The target is a DUSAM domain-containing protein from Myxococcaceae.

Target sequence: MPDQRDWDAVSDLDRDLRNGTALEITEELRDLLRRTAVDVAIPAAEAERALQREADAATLTTEVARRIREGSRRLSRALTESTRRQEAGDMNGARQALRDAQAVEVVPLYVDIAQIQLESLDGD

Starting nanobody sequence: QVQLQESGGGLVQAGGSLRLSCAASEHIKSAPVDGWFRQAPGKEREFVAAIITSFGLTYYADSVKGRFTISRDNAKRTQYLQMSSLKPEDTAVYYCAATSNPKKFRLAEAYEYWGQGTQVTVSS

Folding the sequences together gives this model.
Amino acid sequence: MPDQRDWDAVSDLDRDLRNGTALEITEELRDLLRRTAVDVAIPAAEAERALQREADAATLTTEVARRIREGSRRLSRALTESTRRQEAGDMNGARQALRDAQAVEVVPLYVDIAQIQLESLDGD
Amino acid sequence: QVQLQESGGGLVQAGGSLRLSCAASEHIKSAPVDGWFRQAPGKEREFVAAIITSFGLTYYADSVKGRFTISRDNAKRTQYLQMSSLKPEDTAVYYCAATSNPKKFRLAEAYEYWGQGTQVTVSS
């Protein structure tokens, strides 16, 4: 399961990269990127290859952060739309909003949360 | 060692309200779900409420829906259970808990971290 501190750290690194701060390659950073790449469904072999060069490690950092941010926004929009449809009495539409987000999601945690909410709606 | 500590229990008359708090002594790695369970004398520990902390999704046992509200203050590492319209059958020891398994949040055996419990007694 993802650790929120890890996700905050990689997101901060991505912000620093966008602001022109060079990425300092330490063993701590390599371990962080190994963990967070797996968290967002980047294959371990691909992550390990990226850790061989500074430019590829920076690209990996940005891709991990992108998956976290875009996945979070996608799920948040789907949850909001699902609630709106549910309050309007459209239970099939409420489920479909979550299924649509889930169908394009690669981050396992976000897939699982969508599934939990889908199962909660089925118990109605 | 992470410790969870409940507070706010006590004696209250039927129809009354209580707010329970649960503070974590430190950050809990990979624990996206906080929960509350309760156990009355001679009964099994039963699910009361859960919150998926990253998205604020809340879930309740049928017996407490509309009367109890779970919430979380991430900055304080504290979750709350606001209990209203209390009934004598709500009398129990209340336990806060945290789990890394968001799919099984209704099952007490899925929870890895537990508080010591706080007594809530509702008199008629």

All structures and effects on binding described here are computed predictions, not measurements.

## Candidate 1

The binder's Leu57 changes to His and Tyr59 to Phe, both in CDR2. Leu57 rests on target Leu79, while Tyr59 lies against target Ile116 and Ser120 and hydrogen-bonds to Gln117. Here the pair sharply lowers predicted binding, so the starting design remains the running best.

No reliable pose emerges. Losing either a hydrophobic contact or the tyrosine hydroxyl could be responsible.

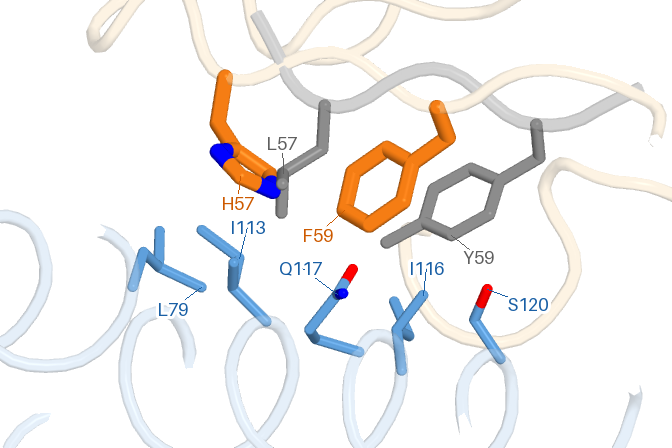
Leu57 to His and Tyr59 to Phe, with old side chains gray, new ones orange, and target Leu79, Ile116, Gln117 and Ser120 blue. Only one of the repeated predictions is pictured each time, with dashes for its possible hydrogen bonds; the description keeps to bonds found in a majority of the models.

## Candidate 2

The replacements are Phe55 to Trp in CDR2 and Ser100 to Tyr in CDR3. Phe55 nestles among target Ser72, Leu75, Leu79, Tyr110 and Ile113, and Ser100 touches target Met1. In this variant, modelled recognition of the target is poorer, and the pair is dropped.

Trp55 keeps those neighbours and hydrogen-bonds to target Ser76, but Tyr100 only grazes the target's N-terminus, where CDR1 loses hydrogen bonds. Extra bulk at either site may disturb the fit.

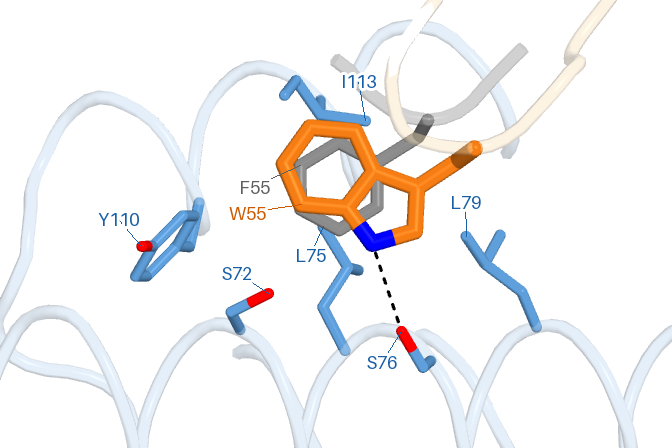
Phe55 to Trp among target Ser72, Leu75, Ser76, Leu79, Tyr110 and Ile113.

## Candidate 3

The binder's Ser54, which brushes target Ile113, changes to Ala, and its Phe105, which leans on target Ile116, to Tyr. Predicted affinity probably stays level with the running best, which is retained.

Ala54 makes no lasting contact, Tyr105 still meets Ile116, and binder Ser30 loses a hydrogen bond to target Pro2. Keeping the aromatic ring likely preserves what position 105 contributes.

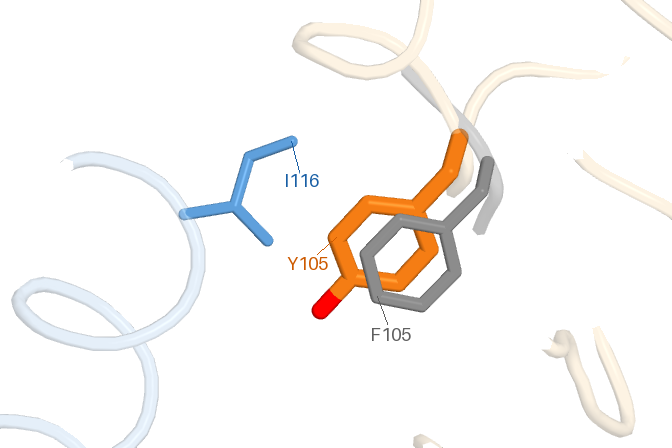
Phe105 to Tyr beside target Ile116.

## Candidate 4

In CDR2, Ile52 changes to Leu and Leu57 to Asn. Ile52 spans target Ile113 and Ile116, and Leu57 meets target Leu79. Here computed binding falls steeply, and neither replacement is kept.

Leu52 reaches only Ile113, Asn57 sets a polar amide against Leu79, and CDR1 loses contacts. Poorer coverage of the target's hydrophobic helical surface is a plausible cause.

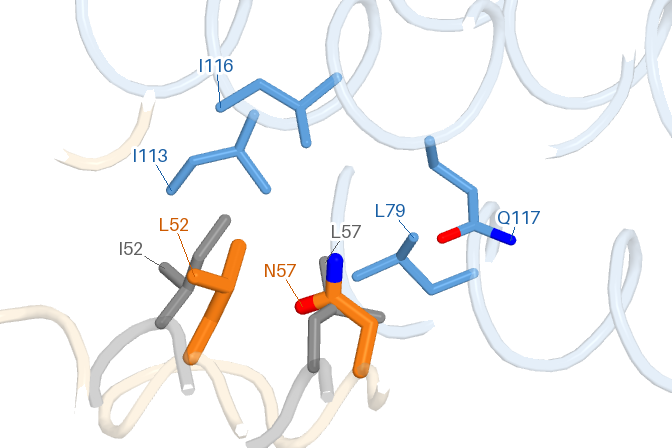
Ile52 to Leu and Leu57 to Asn, with target Leu79, Ile113 and Ile116.

## Candidate 5

In CDR1, His27 changes to Gln and Ser30 to Tyr. His27 hydrogen-bonds to target Asp3 and touches Arg5, while Ser30 bonds to the backbone of target Met1 and Pro2. Recognition is predicted to be poorer, so the running best stands.

Gln27 disengages, and Tyr30 merely skims target Gln4 and Leu109. The binder shifts, and its new contacts with target Leu109 and Gln117 apparently fail to repay the lost hydrogen bonds.

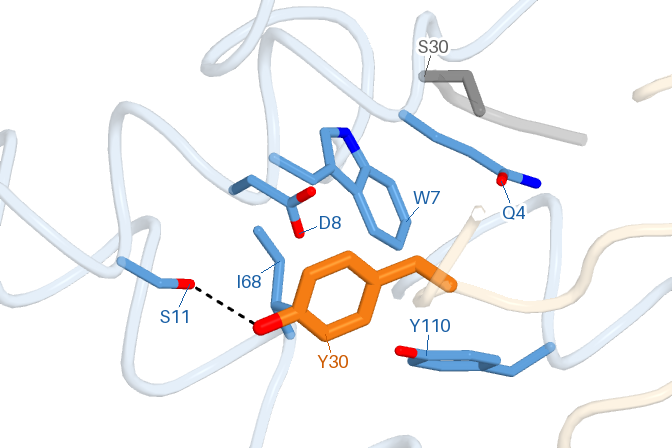
Ser30 to Tyr near target Gln4, Trp7 and Asp8, with the old binder laid onto the new pose.

## Candidate 6

This candidate combines Phe55 to Arg with Ser100 to His. Phe55 occupies the patch around target Leu75 and Tyr110, and Ser100 meets target Met1. Expected affinity sinks far below the running best, and both are discarded.

The binder cannot be placed with confidence. Burying a charge among hydrophobic residues is a likely cost, although His100 may contribute.

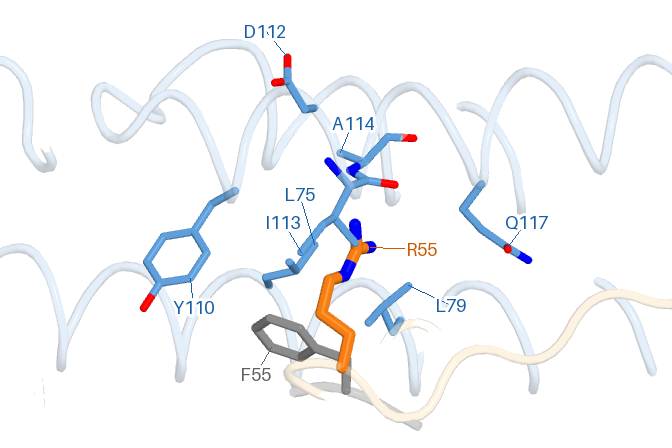
Phe55 to Arg, laid onto the earlier pose, near target Leu75, Leu79, Tyr110 and Ile113.

## Candidate 7

The binder's Ile52 changes to Asp and Phe55 to Asn. Both originals press against target Ile113 and its hydrophobic neighbours. Here the replacements greatly lower predicted binding and are set aside.

There is no dependable pose to inspect. Asp and Asn favor water, so they probably make poor partners for this nonpolar surface.

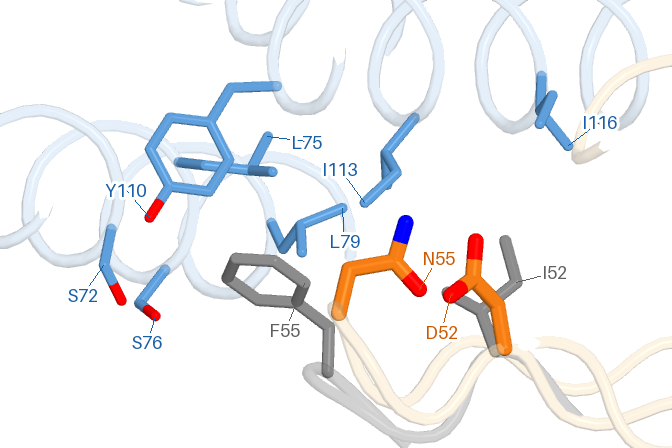
Ile52 to Asp and Phe55 to Asn, laid onto the earlier pose, near target Leu75, Leu79, Ile113 and Ile116.

## Candidate 8

The binder's Ser30, bonded to the target's N-terminal backbone, changes to Thr, and its Leu57, against target Leu79, to Ile. Modelled recognition is far poorer, leaving the running best unchanged.

Ile57 keeps Leu79, but the pose moves: Thr30 meets target Gln4, CDR1 releases target Asp3, and binder Ile52 leaves target Ile116. Both new side chains branch next to the backbone, which may make these modest changes hard to accommodate.

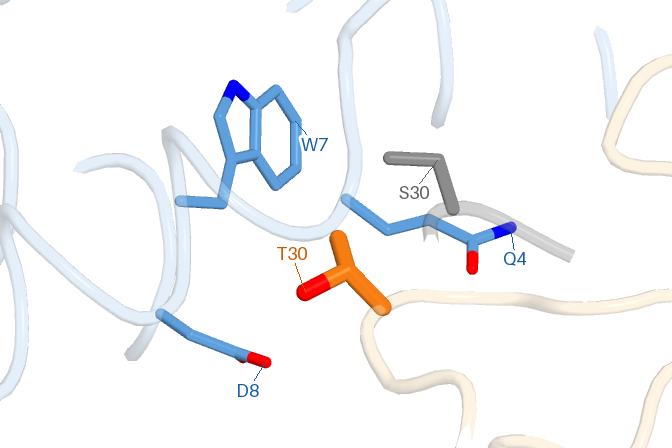
Ser30 to Thr near target Gln4, Trp7 and Asp8, with the old binder laid onto the new pose.

## Candidate 9

Next come Tyr59 to Leu and Ser100 to Ala. Tyr59 engages target Ile116, Gln117 and Ser120, and Ser100 touches target Met1. Computed affinity falls far below the running best, so neither is adopted.

Leu59 retains only Ile116, Ala100 scarcely reaches Met1, and CDR1 lets go of target Asp3. The loss of tyrosine's reach and hydrogen bond probably explains part of the drop.

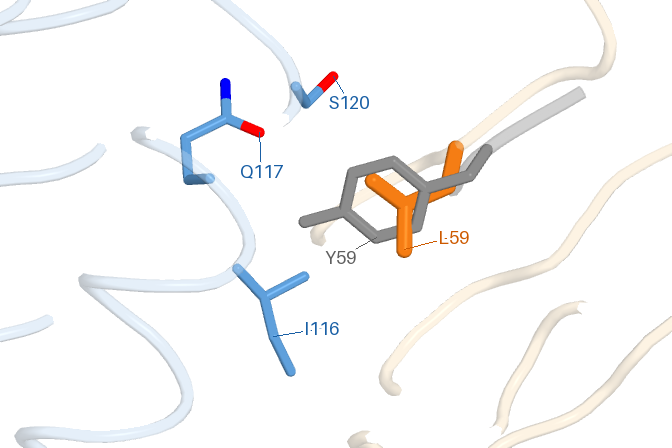
Tyr59 to Leu beside target Ile116, Gln117 and Ser120.

## Candidate 10

Pro32 changes to Leu in CDR1 and Pro102 to Val in CDR3. Pro32 hardly reaches target Met1, while Pro102 sits against Met1 and Ile116. Here the pair raises predicted binding, and both replacements enter the running best.

Both new residues contact target Leu109, and Val102 keeps Ile116. Covering this additional hydrophobic side chain seems to outweigh the N-terminal contacts that binder His27 and Ser30 lose. Removing prolines may also let the loops adjust, but neither replacement can be credited alone.

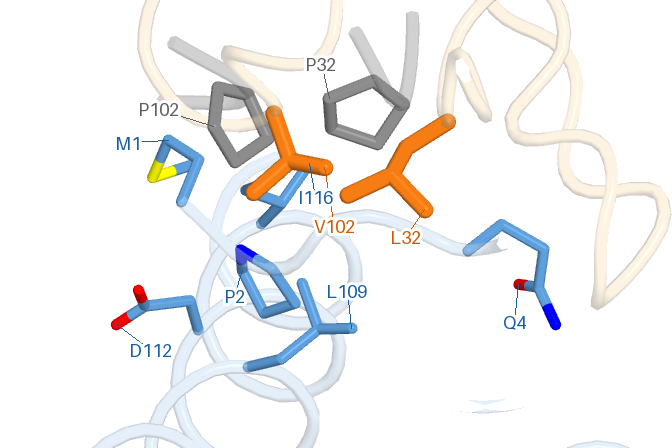
Pro32 to Leu and Pro102 to Val, with target Met1, Leu109 and Ile116.

## Candidate 11

On this new background, Ser30 changes to Gln and Tyr59 to Arg. Ser30 now touches target Gln4, and Tyr59 still engages target Ile116, Gln117 and Ser120. Predicted recognition is much poorer, and the pair is rejected.

Both residues keep their partners, and Arg59 adds a hydrogen bond to the Ile116 backbone. The contacts do not explain the decline.

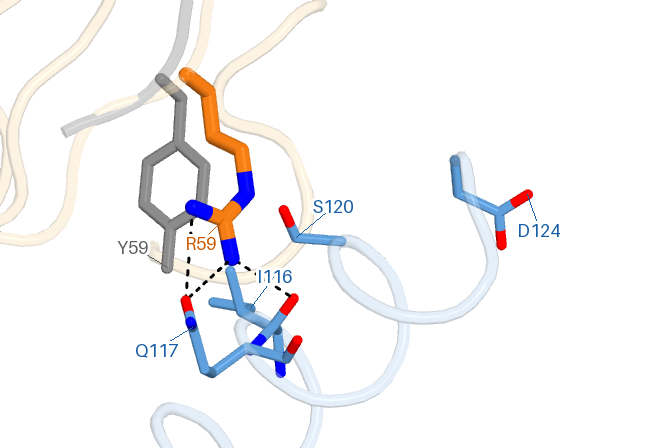
Tyr59 to Arg with target Ile116, Gln117, Ser120 and Asp124.

## Candidate 12

The replacements are Leu57 to Ser and Asn101 to Leu. Leu57 now lies against target Leu79 and Gln117, while Asn101 in CDR3 grazes target Met1. Modelled affinity probably sinks below the running best, which stays in place.

Ser57 loses Leu79 and only brushes Gln117, and Leu101 gains nothing. Serine is likely too short and polar to do leucine's job.

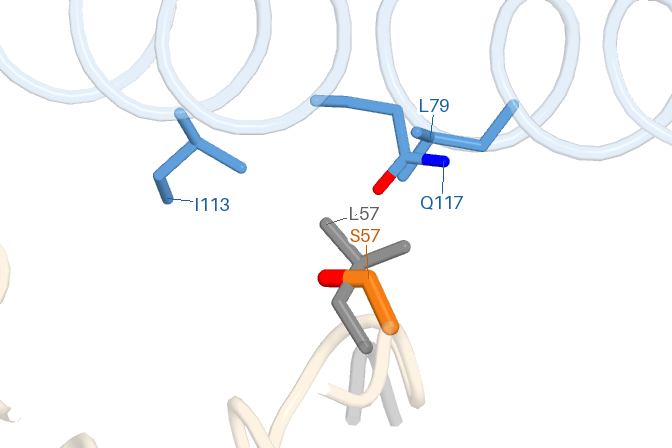
Leu57 to Ser near target Leu79, Ile113 and Gln117.

## Candidate 13

In CDR2, Ile52 changes to Lys and Ser54 to Val. Ile52 contacts target Ile113, whereas Ser54 has no regular partner. Here computed binding drops heavily, and neither change is carried forward.

No convincing pose is found. As with Asp earlier, a charge at position 52 may suit the hydrophobic surface badly, though neither charge is tested alone.

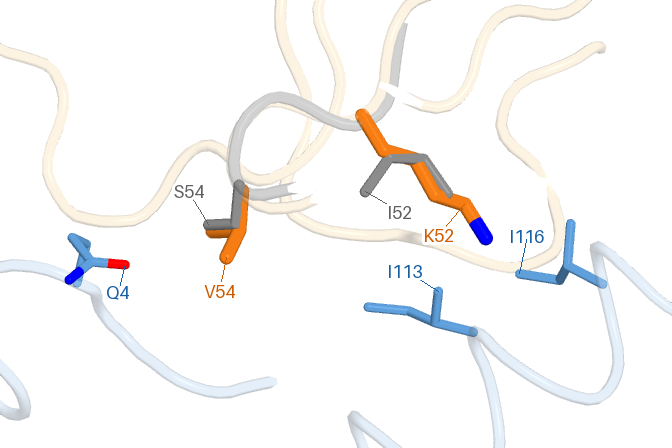
Ile52 to Lys and Ser54 to Val, laid onto the earlier pose, with target Gln4, Ile113 and Ile116.

## Candidate 14

The binder's Leu32, resting on target Leu109, changes to Tyr, and its Arg106, with no lasting target contact, to Gly. Recognition is expected to be far poorer, so the running best holds.

Tyr32 keeps Leu109 and adds target Pro2 and Gln4, while Gly106 remains unengaged. These contacts offer no clear explanation, although glycine might loosen CDR3.

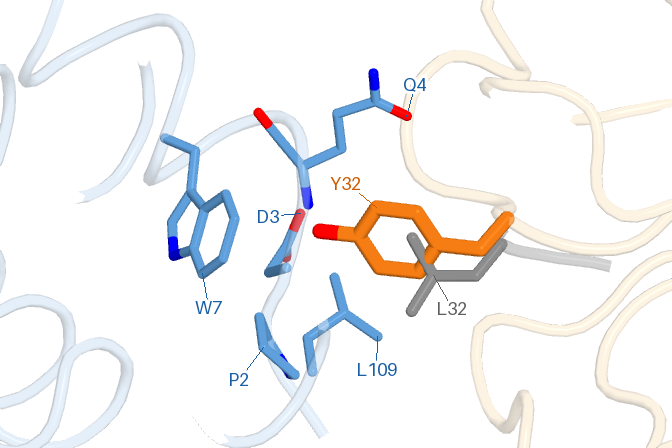
Leu32 to Tyr with target Pro2, Gln4 and Leu109.

## Candidate 15

This candidate pairs Ser30 to Asn with Arg106 to Glu. Ser30 touches target Gln4, and Arg106 lacks a stable partner on the target. Predicted affinity probably falls below the running best, and both are dropped.

Asn30 forms a backbone hydrogen bond with target Asp3, and Glu106 stays out of contact. Both candidates that remove Arg106 lose ground, hinting at an indirect role for it.

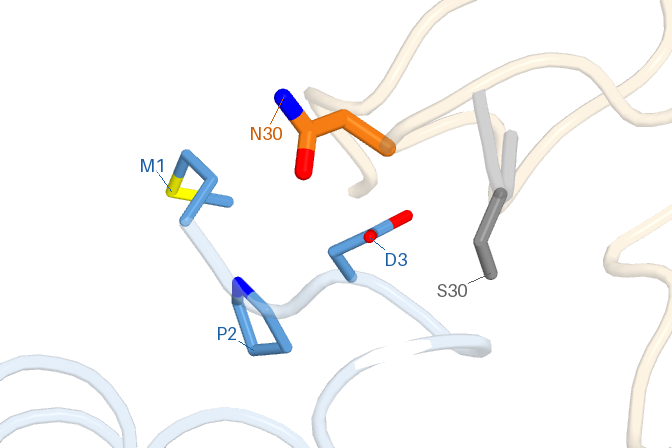
Ser30 to Asn near target Met1, Pro2 and Asp3, with the old binder laid onto the new pose.

## Candidate 16

The binder's Phe55 changes to Tyr and Lys103 to Arg. Phe55 fills the patch that includes target Tyr110, and Lys103 in CDR3 touches target Asp112. Here the pair strongly lowers modelled binding and is discarded.

Tyr55 hydrogen-bonds to target Ser72 but loses Tyr110, while Arg103 forms a salt bridge with Asp112. As with Trp55, an added polar bond may be no substitute for phenylalanine's fit.

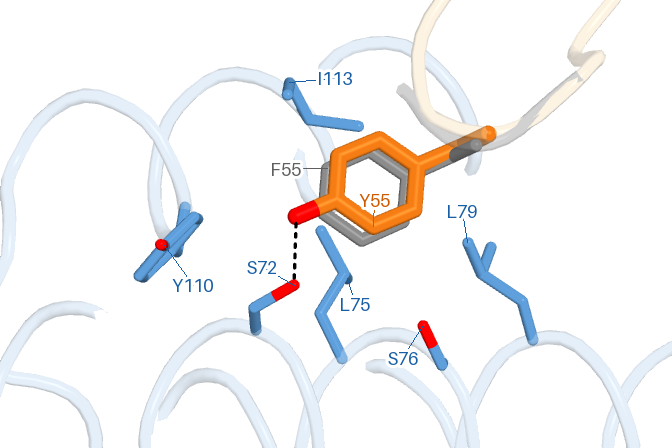
Phe55 to Tyr among target Ser72, Leu75, Leu79, Tyr110 and Ile113.

## Candidate 17

In CDR1, Lys29 changes to Arg and Ser30 to Gly. Lys29 only skims target Asp3, and Ser30 touches target Gln4. In this variant, predicted recognition is better, and it becomes the running best.

Arg29 lies against Asp3 and forms a salt bridge with target Asp6, despite the nearby positive charge of target Arg35. Gly30 makes a backbone hydrogen bond to Asp3. Binder His27 regains target Asp3 and Arg5, and binder Ser100 regains target Met1. Asn30 also bonds to Asp3 without an overall gain, so the benefit may come from glycine's flexibility, arginine's reach, or both.

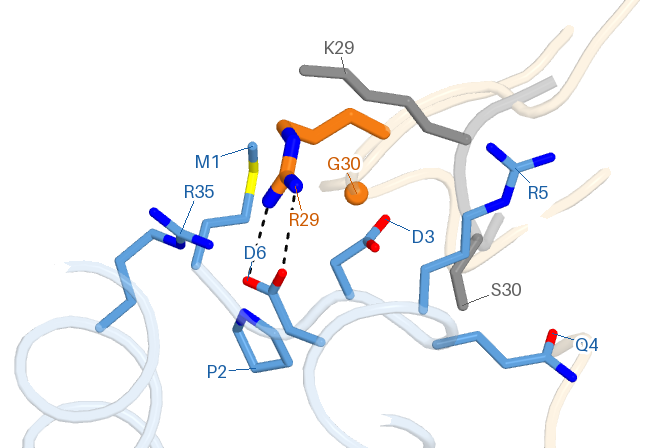
Lys29 to Arg and Ser30 to Gly, with target Asp3, Arg5, Asp6 and Arg35.

## What the predictions favor

Candidate 17 is the overall best, carrying Lys29 to Arg, Ser30 to Gly, Pro32 to Leu and Pro102 to Val. Its interface is confidently modelled, and its predicted binding is far better than the starting design's.

Final sequence: QVQLQESGGGLVQAGGSLRLSCAASEHIRGALVDGWFRQAPGKEREFVAAIITSFGLTYYADSVKGRFTISRDNAKRTQYLQMSSLKPEDTAVYYCAATSNVKKFRLAEAYEYWGQGTQVTVSS

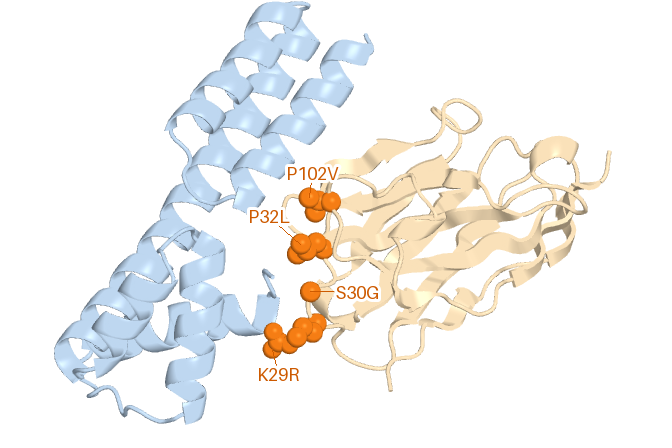
The final complex, with the target pale blue, the binder pale orange, and side chains that differ from the start as orange spheres.

The predictions favor a closely fitted hydrophobic surface against the target's helices. Binder Phe55 sits among target Leu75, Leu79, Tyr110 and Ile113, flanked by the binder's aliphatic Ile52 and Leu57. Binder Tyr59 supplies a ring for target Ile116 and a hydrogen bond for Gln117. In CDR3, a compact Val102 covers target Leu109 and Ile116, Lys103 pairs with target Asp112, and position 105 appears to accept Phe or Tyr. Leu32 arrives with Val102, though its own contact is not evident in the final complex.

At the target's acidic Asp3 and Asp6, the favored CDR1 offers a hydrogen-bonding His27, a positive Arg29 and a small Gly30.

Because replacements come in pairs, the warnings are tentative. The predictions discourage polar or charged residues at binder positions 52, 55 and 57, and the removal of Tyr59 or Arg106. Even conservative swaps at the CDR2 contact positions fare poorly, so these side chains are best kept in both shape and chemistry.